Interviewer: The site on this target, an NADP-dependent alcohol dehydrogenase, mixes greasy side chains and exposed backbone with scattered charges. How does a 65-residue minibinder cover the first while satisfying the rest?

The target sequence is: LVRALGLSNFNRRQIDDVLSVASVRPAVLQVECHPYLVQNELIAHCQAHGLEVTAYSPLGSFDRAWRDPDEPVLLEEPVVLALAEKYGRSPAQILLRWQVQRKVICIPKSVTPSRILQNIQVFDFTISPEEMKQLDALNKNLRYIVPLLKVDGRKIPRDAGHPLYPFNDPY

The starting binder is: MTVRILERERGPDAYALIVEVRFPDDPKPEYFLFLFPPKGNPDDPDFRLFLAFDKDGRLIIIIIR

The two are predicted to dock like this:
């Protein structure tokens, strides 16, 4: 018997399809989420239906084997750096606090214990509502990580024209 | 695989856990910070956190309450 169901990289229509037929309601959706991909509409939809949202790559994806040299670096974003300076925190702490204030689950990983102990210190400051809007305004619908489909045991890049591709819809 | 909770903290608007994970055949542990909204009774001793990983080692989390 399934106790909880989670979804990953579903768009709104796909979530609604599951909700329309599921005998066990999904409890969580995991999607890429950070100030360059704020996901406000998808998050609002999930939370209205009782789904928790978990932000994948909350710090801008440092676990990829390859990255485009021209892509913006989230931890170097000027708005994030300015807030880090103002609050006396690291850029990572700003990004994590932003998610906490939006009621989004985040699970940053580190092989460095001192970094993870620093990142837990996000409860002793609060980003103002106007500053939260500044962070939201950084949205450029930038996906650092595009999901791969697993077909017959191999990874195939998801064809953007495929009917099940989740990222052609606005959300 | 072994999993240890190293720290837990109740903040005003989130619950935090630091979890050490050791994968088989990996000499170094990985550390995860879980920041999630408090729900109902976040100090409930029956609160359970399940960790799931895909075949590429990426973390997928399922919370069961």

Designer: At the start, binder Leu33 and Leu35 make backbone hydrogen bonds to target Pro108 and Cys106, and their side chains lie against a hydrophobic patch that includes target Leu96, Val100, Ile120 and Phe123. Every structure and outcome here is computed, and none rests on a measured affinity. Each mutant is compared with the parent sequence, meaning the best design so far.

Interviewer: Binder Glu9 touches target Phe123, Ala14 touches Val100 and Phe123, and Gly40 has no steady partner. Are p.Glu9Arg, p.Ala14Gly and p.Gly40Met worth making?

Designer: Probably, yes. A gain in binding is predicted, and this becomes the parent sequence. Arg9 rests on target Ile120, Gly14 only grazes Phe123, and Met40 reaches Glu52 and Ile105. The added loop packing may help, though no mutation is isolated.

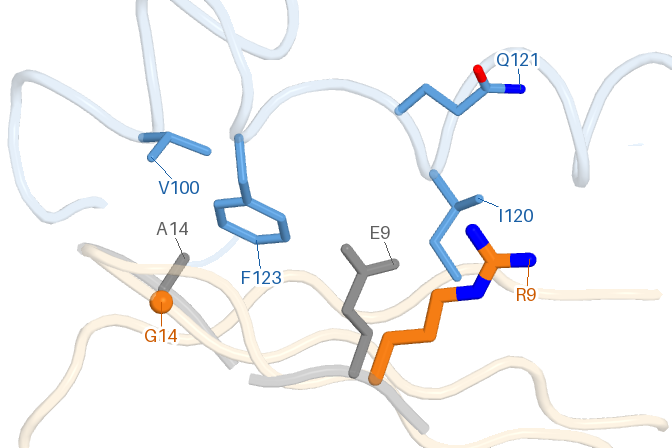
Binder p.Glu9Arg and p.Ala14Gly near target Val100, Ile120 and Phe123, with old side chains gray, new ones orange and target residues blue. Dashes in these pictures mark polar contacts in a single prediction; the description keeps to bonds found in a majority of the models.

Interviewer: Binder Pro12, in a loop, lies on target Phe123, which Tyr15 just brushes. Are p.Pro12Ile and p.Tyr15Met likely to hurt?

Designer: Yes, weaker binding is predicted. The mutant cannot be placed reliably, so contacts offer no explanation. Proline may hold that loop in shape.

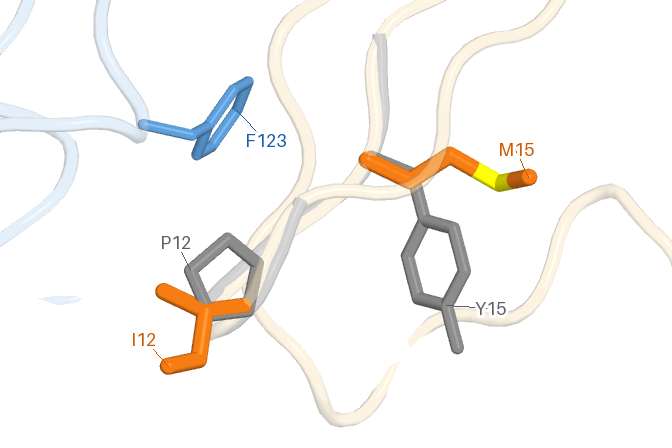
Binder p.Pro12Ile and p.Tyr15Met beside target Phe123.

Interviewer: Binder Glu7 and Gly14 graze target Leu117 and Phe123, respectively. Phe34 contacts Ile107, and Pro37 contacts Lys103 and Ile105. What would you expect from p.Glu7Lys, p.Gly14Lys, p.Phe34Ile and p.Pro37Asn?

Designer: Expect much weaker binding. Again no dependable pose emerges, so the loss cannot be traced to one mutation.

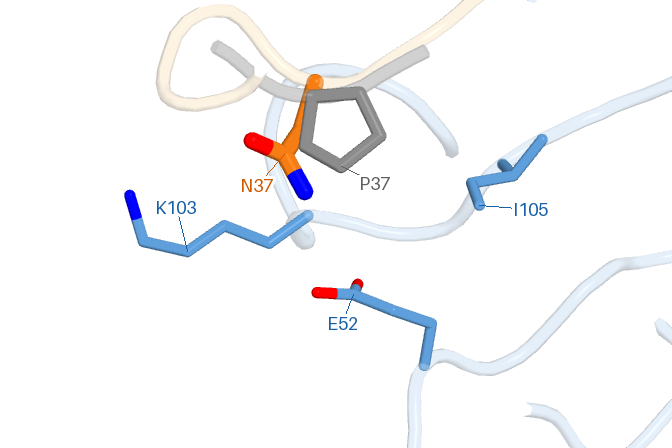
Binder p.Pro37Asn with target Glu52, Lys103 and Ile105.

Interviewer: Binder Tyr15 skims target Phe123, and Glu30 forms a salt bridge with Lys109. Do p.Tyr15Pro and p.Glu30Arg make a tighter or looser binder?

Designer: Looser, by prediction. Pro15 settles on target Phe123, but Arg30 finds no steady partner, and the salt bridges from binder Asp13 and Lys39 also vanish. Charge reversal beside a lysine could be responsible, as could proline in a strand.

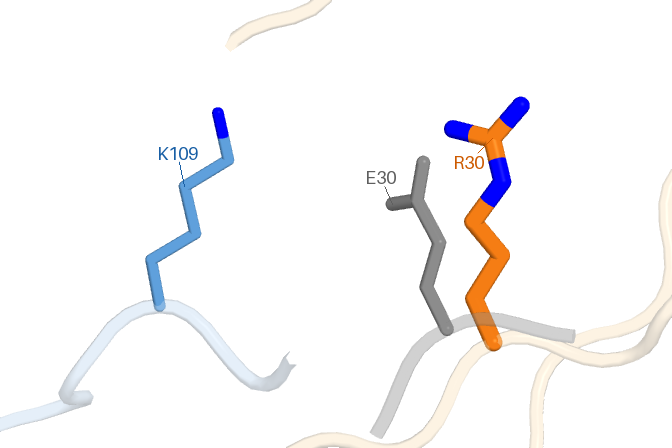
Binder p.Glu30Arg with target Lys109.

Interviewer: Binder Glu30 still pairs with target Lys109, while Leu35 nestles among Leu96, Val100, Cys106, Val122 and Phe123. Are p.Glu30Val and p.Leu35Tyr worthwhile?

Designer: Probably not; binding is predicted to fall. Val30 touches target Lys109 without the salt bridge. Tyr35 adds contact with Pro108 and a hydrogen bond to the Asn119 backbone, but binder Ile60 loses its bond to target Gln30. Lost charge pairing or a crowded pocket may outweigh the additions.

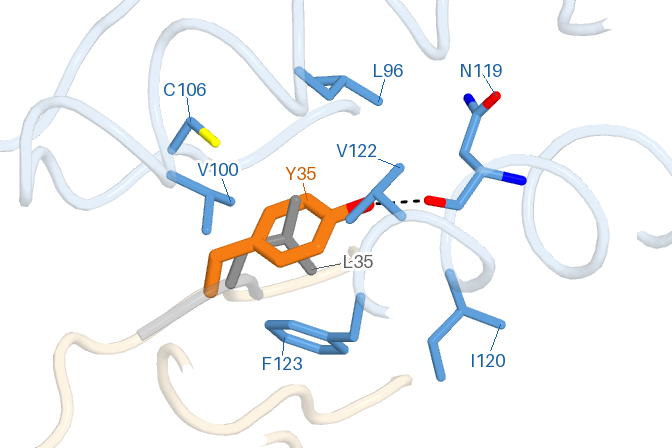
Binder p.Leu35Tyr among target Leu96, Val100, Cys106, Asn119 and Phe123.

Interviewer: Binder Glu7 grazes target Leu117, Pro37 contacts Lys103 and Ile105, Leu59 bonds through its backbone to Gln30 and touches Ile107, and Ile62 meets Thr54 and Ile107. Would p.Glu7Met, p.Pro37Glu, p.Leu59Glu and p.Ile62Leu harm the interaction?

Designer: Yes, a loss is predicted. Met7 gains target Leu117 and Ile120, and Leu62 bonds to Gln30. However, Glu37 sits near target Glu52, and Glu59 makes only glancing contact. Repulsion and lost packing on Ile107 are plausible costs.

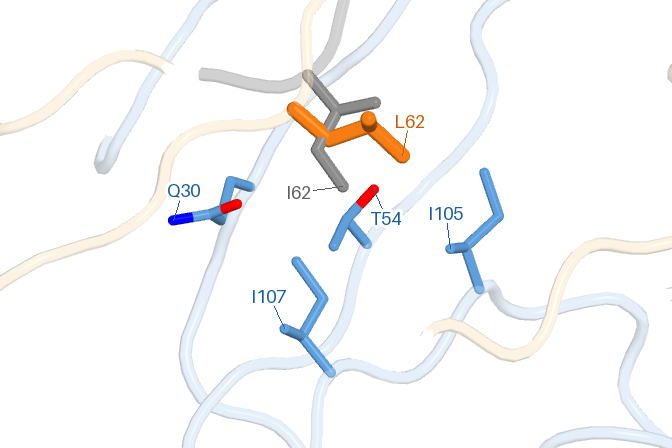
Binder p.Ile62Leu with target Gln30, Thr54, Ile105 and Ile107.

Interviewer: Binder Ala16 lies against target Ile120, and Ile63 against Ala4. What should p.Ala16Gly and p.Ile63Pro do?

Designer: Expect much stronger binding, and this is the new parent sequence. Gly16 hardly touches the target, and Pro63 meets target Val28. Binder Arg9, Ile18 and Phe50 gain target Phe123, Leu117 and Ala4, respectively, while some Ile107 contacts go. The binder may seat better overall, but neither mutation earns sole credit.

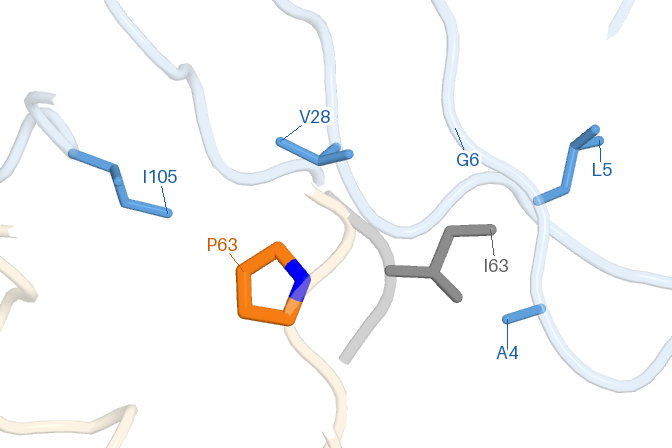
Binder p.Ile63Pro near target Ala4, Leu5, Gly6, Val28 and Ile105.

Interviewer: Binder Phe34 rests on target Ile107, and Phe53 has no lasting contact. Tighter or looser with p.Phe34Val and p.Phe53Pro?

Designer: Looser, in the model. Val34 still touches target Ile107, Pro53 makes no steady contact, and binder Ile61 loses its backbone bond to target Gln30. Valine may cover too little surface, or proline may disturb its strand.

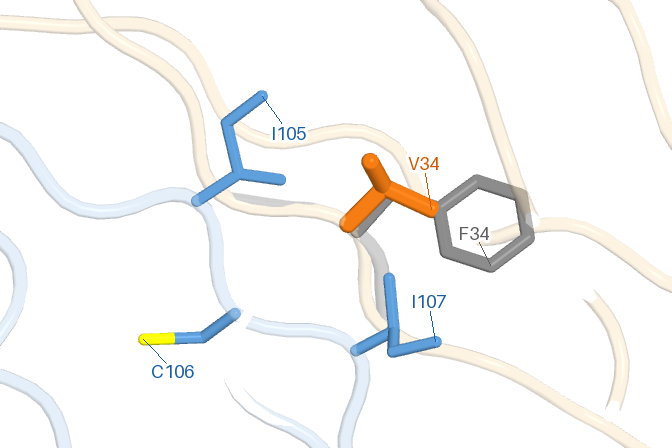
Binder p.Phe34Val with target Ile105, Cys106 and Ile107.

Interviewer: Binder Ile18 contacts target Ile116, Leu117 and Ile120. Leu33 bonds to the Pro108 backbone and packs against Pro108, Ile116, Asn119 and Ile120. Is there value in p.Ile18Val with p.Leu33Trp?

Designer: Probably not; predicted binding drops. Val18 keeps only target Ile116. Trp33 reaches Leu96 but loses the backbone bond, and binder Tyr31 loses its own to target Ser110. The bulky indole may pry the backbones apart.

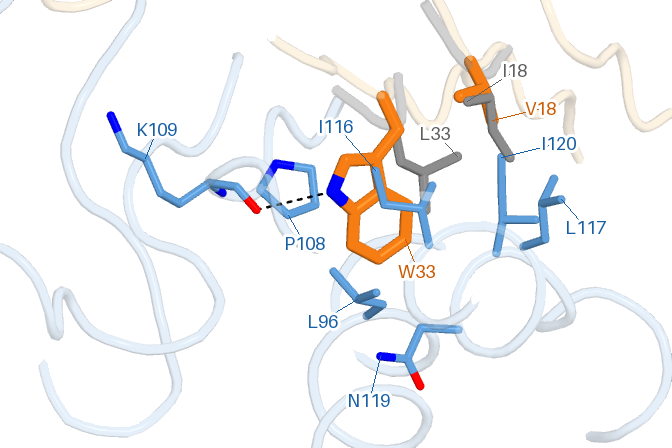
Binder p.Leu33Trp and p.Ile18Val near target Leu96, Pro108, Ile116, Leu117 and Ile120.

Interviewer: Binder Glu7 now brushes target Ile120, Phe36 lies on Ile105, and Lys28 and Lys39 lack steady partners. Would p.Glu7His, p.Lys28Glu, p.Phe36Leu and p.Lys39Ser hurt?

Designer: No, they are predicted to help, and all carry forward into the parent sequence. Ser39 hydrogen-bonds to target Glu52, while His7, Glu28 and Leu36 touch little or nothing. Binder Ile61, Ile62 and Pro63 gain target Ile105, Ala4 and Ala27, respectively. The new bond and closer strand packing may both contribute.

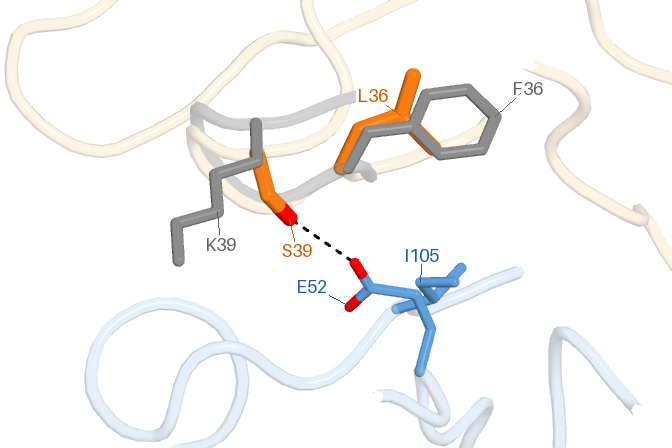
Binder p.Phe36Leu and p.Lys39Ser with target Glu52 and Ile105.

Interviewer: Binder Phe34 covers target Ile107, and Pro38 skims Lys103. What do you expect from p.Phe34Val with p.Pro38Leu?

Designer: Weaker binding, likely. Val34 keeps target Ile107, Leu38 has no steady contact, and binder Ile61 and Pro63 lose target Ile105 and Ala27. Val34 recurs in a poorer mutant, which hints that the aromatic ring matters.

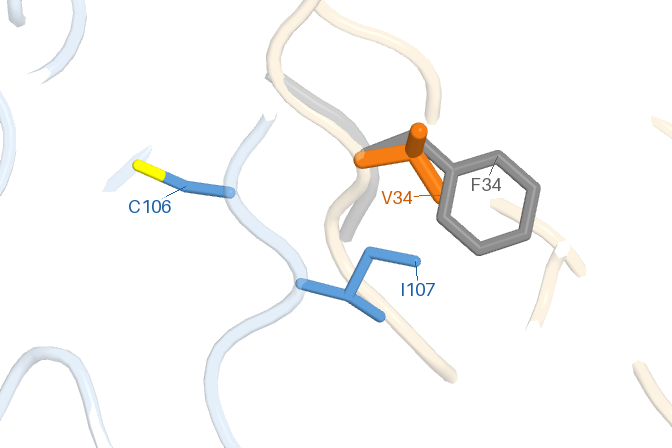
Binder p.Phe34Val beside target Cys106 and Ile107.

Interviewer: Binder Asp13 forms a salt bridge with target Arg97, Leu35 fills its pocket, and Ser39 bonds to Glu52. Do p.Asp13Trp, p.Leu35Val and p.Ser39His tighten or loosen binding?

Designer: They are predicted to loosen it greatly. Trp13 trades the salt bridge for contact with target Phe123, and Val35 no longer reaches Leu96, Val100 or Val122. His39 keeps the hydrogen bond, so the lost charge pair and underfilled pocket are likelier causes.

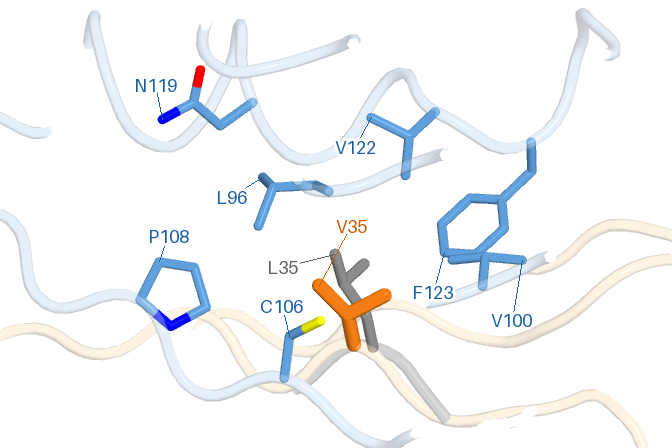
Binder p.Leu35Val among target Leu96, Val100, Cys106, Val122 and Phe123.

Interviewer: With binder Leu35 in that pocket and Pro63 on target Ala27 and Val28, are p.Leu35Phe and p.Pro63Phe worth trying?

Designer: Probably not; a large fall in binding is predicted. Phe35 adds target Pro108 and Ile120, while Phe63 shifts to Ala4, Leu5 and Gly6. Binder Arg58 and Ile61 lose target Tyr56 and Ile105. The rings may displace that strand despite touching more residues themselves.

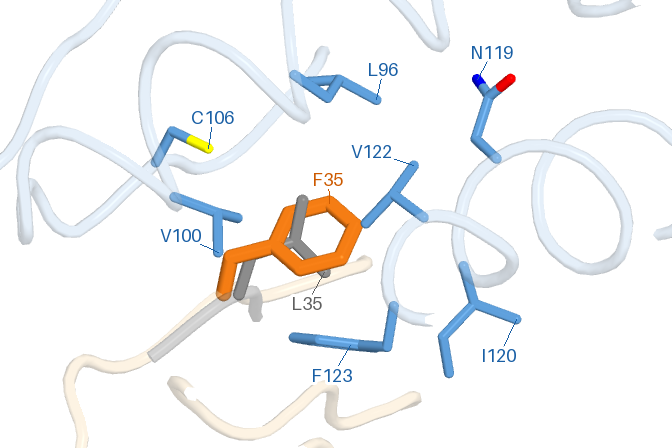
Binder p.Leu35Phe among target Leu96, Val100, Ile120, Val122 and Phe123.

Interviewer: Binder Pro38 grazes target Lys103, Ala52 has no steady partner, and the Leu59 backbone bonds to Gln30. Are p.Pro38Leu, p.Ala52Ile and p.Leu59Pro damaging?

Designer: No, predicted binding stays about the same, and the parent sequence stands. Leu38 and Ile52 make no lasting contact, while Pro59 swaps the hydrogen bond for packing on target Ile107, perhaps an even trade. Leu38 seems tolerable here, adding suspicion to Val34 earlier.

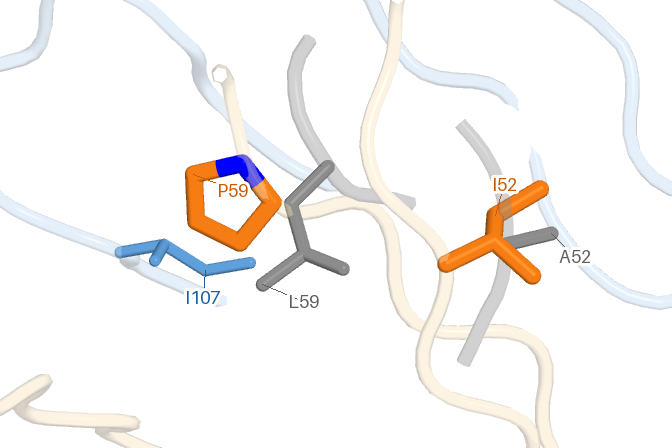
Binder p.Leu59Pro and p.Ala52Ile with target Ile107.

Interviewer: Binder Leu36 brushes target Ile105, Met40 lies on Glu52 and Ile105, and Arg58 on Tyr56 and Ile145. What would p.Leu36Phe, p.Met40Asp and p.Arg58Lys bring?

Designer: Expect far weaker binding. Phe36 packs on target Ile105, but Asp40 merely skims Lys103, Lys58 has no steady partner, and binder Ser39 loses its bond to target Glu52. An acid probably suits that acidic, partly greasy spot poorly, and lysine may lack the flat surface arginine offers.

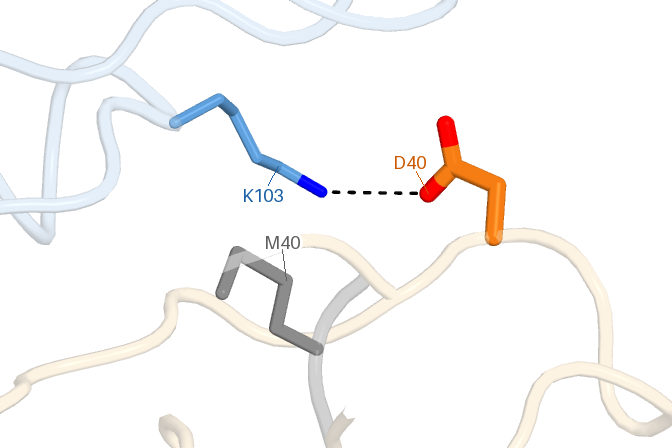
Binder p.Met40Asp near target Lys103, with the old binder laid onto the new pose.

Interviewer: Binder Pro12 touches target Phe123, Asp56 has no steady partner, and Met40 and Arg58 sit as before. Tighter or looser with p.Pro12Met, p.Met40Gln, p.Asp56Gln and p.Arg58Phe?

Designer: Much looser, by prediction. Met12 extends to target Asp124 and Phe125, Phe58 keeps Tyr56 and Ile145, and Gln56 stays unengaged. Gln40 bonds to Glu52 but leaves Ile105, and binder Ile61 and Pro63 lose packing too. Uncovering hydrophobic surface may be the cost.

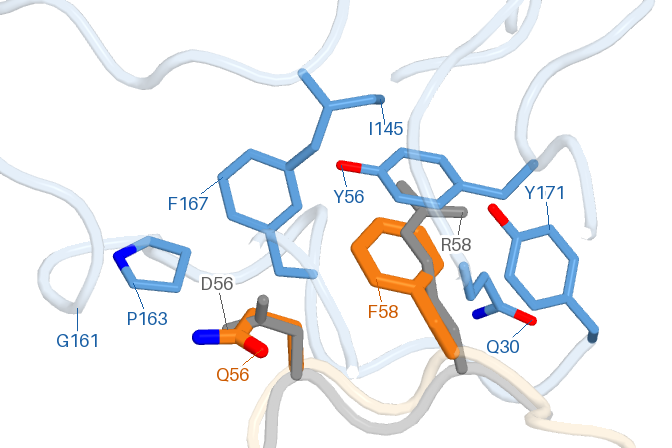
Binder p.Arg58Phe and p.Asp56Gln with target residues including Gln30, Tyr56 and Ile145.

Interviewer: Binder Pro12 rests on target Phe123, while Ile60 lightly touches Ser8, Val28 and Gln30. Would p.Pro12Ile and p.Ile60His pay off?

Designer: Probably not; binding is expected to weaken. Ile12 scarcely reaches target Phe123, His60 has no steady contact, and binder Ile62 loses target Ala4 and Leu5. Every mutant replacing Pro12 fares worse, suggesting its rigidity helps, though other mutations always accompany it.

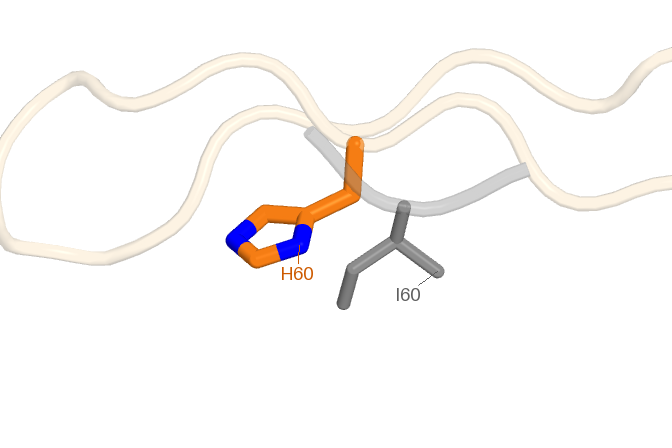
Binder p.Ile60His, with the old binder laid onto the new pose and no target residue close enough to draw.

Interviewer: Which design is best overall, and what does this target want?

Designer: The best combines p.Glu7His, p.Glu9Arg, p.Ala14Gly, p.Ala16Gly, p.Lys28Glu, p.Phe36Leu, p.Lys39Ser, p.Gly40Met and p.Ile63Pro. It is predicted to bind far better than the start, with a confidently modelled interface.

Its sequence is: MTVRILHRRRGPDGYGLIVEVRFPDDPEPEYFLFLLPPSMNPDDPDFRLFLAFDKDGRLIIIPIR

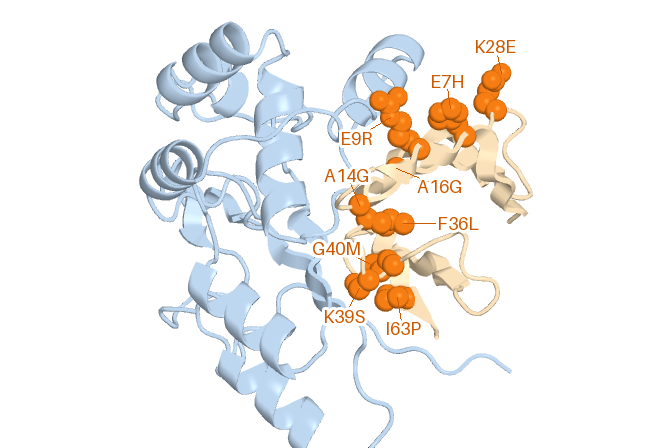
The whole final complex, with the target pale blue, the binder pale orange and side chains that differ from the start as orange spheres.

Designer: Since mutations come in groups, preferences at single positions are inferences. The predictions favor a hydrophobic core of binder Ile18, Leu33, Phe34 and Leu35, with leucine fitting the pocket around target Leu96, Val100 and Phe123 and bonding to the Cys106 backbone. They favor binder prolines at 12, 37 and 63, glycines at 14 and 16, a long nonpolar Met40 over target Ile105, and aliphatic Ile61 and Ile62 along the C-terminal strand.

Around the rim, they favor binder Arg9 paired with target Asp124, Asp13 with Arg97, Ser39 with Glu52, and Arg58 lying on Tyr56. They disfavor acids near target Glu52, a shortened side chain at binder position 34 or 35, and aromatic bulk at 33, 35 or 63, even where it adds contacts.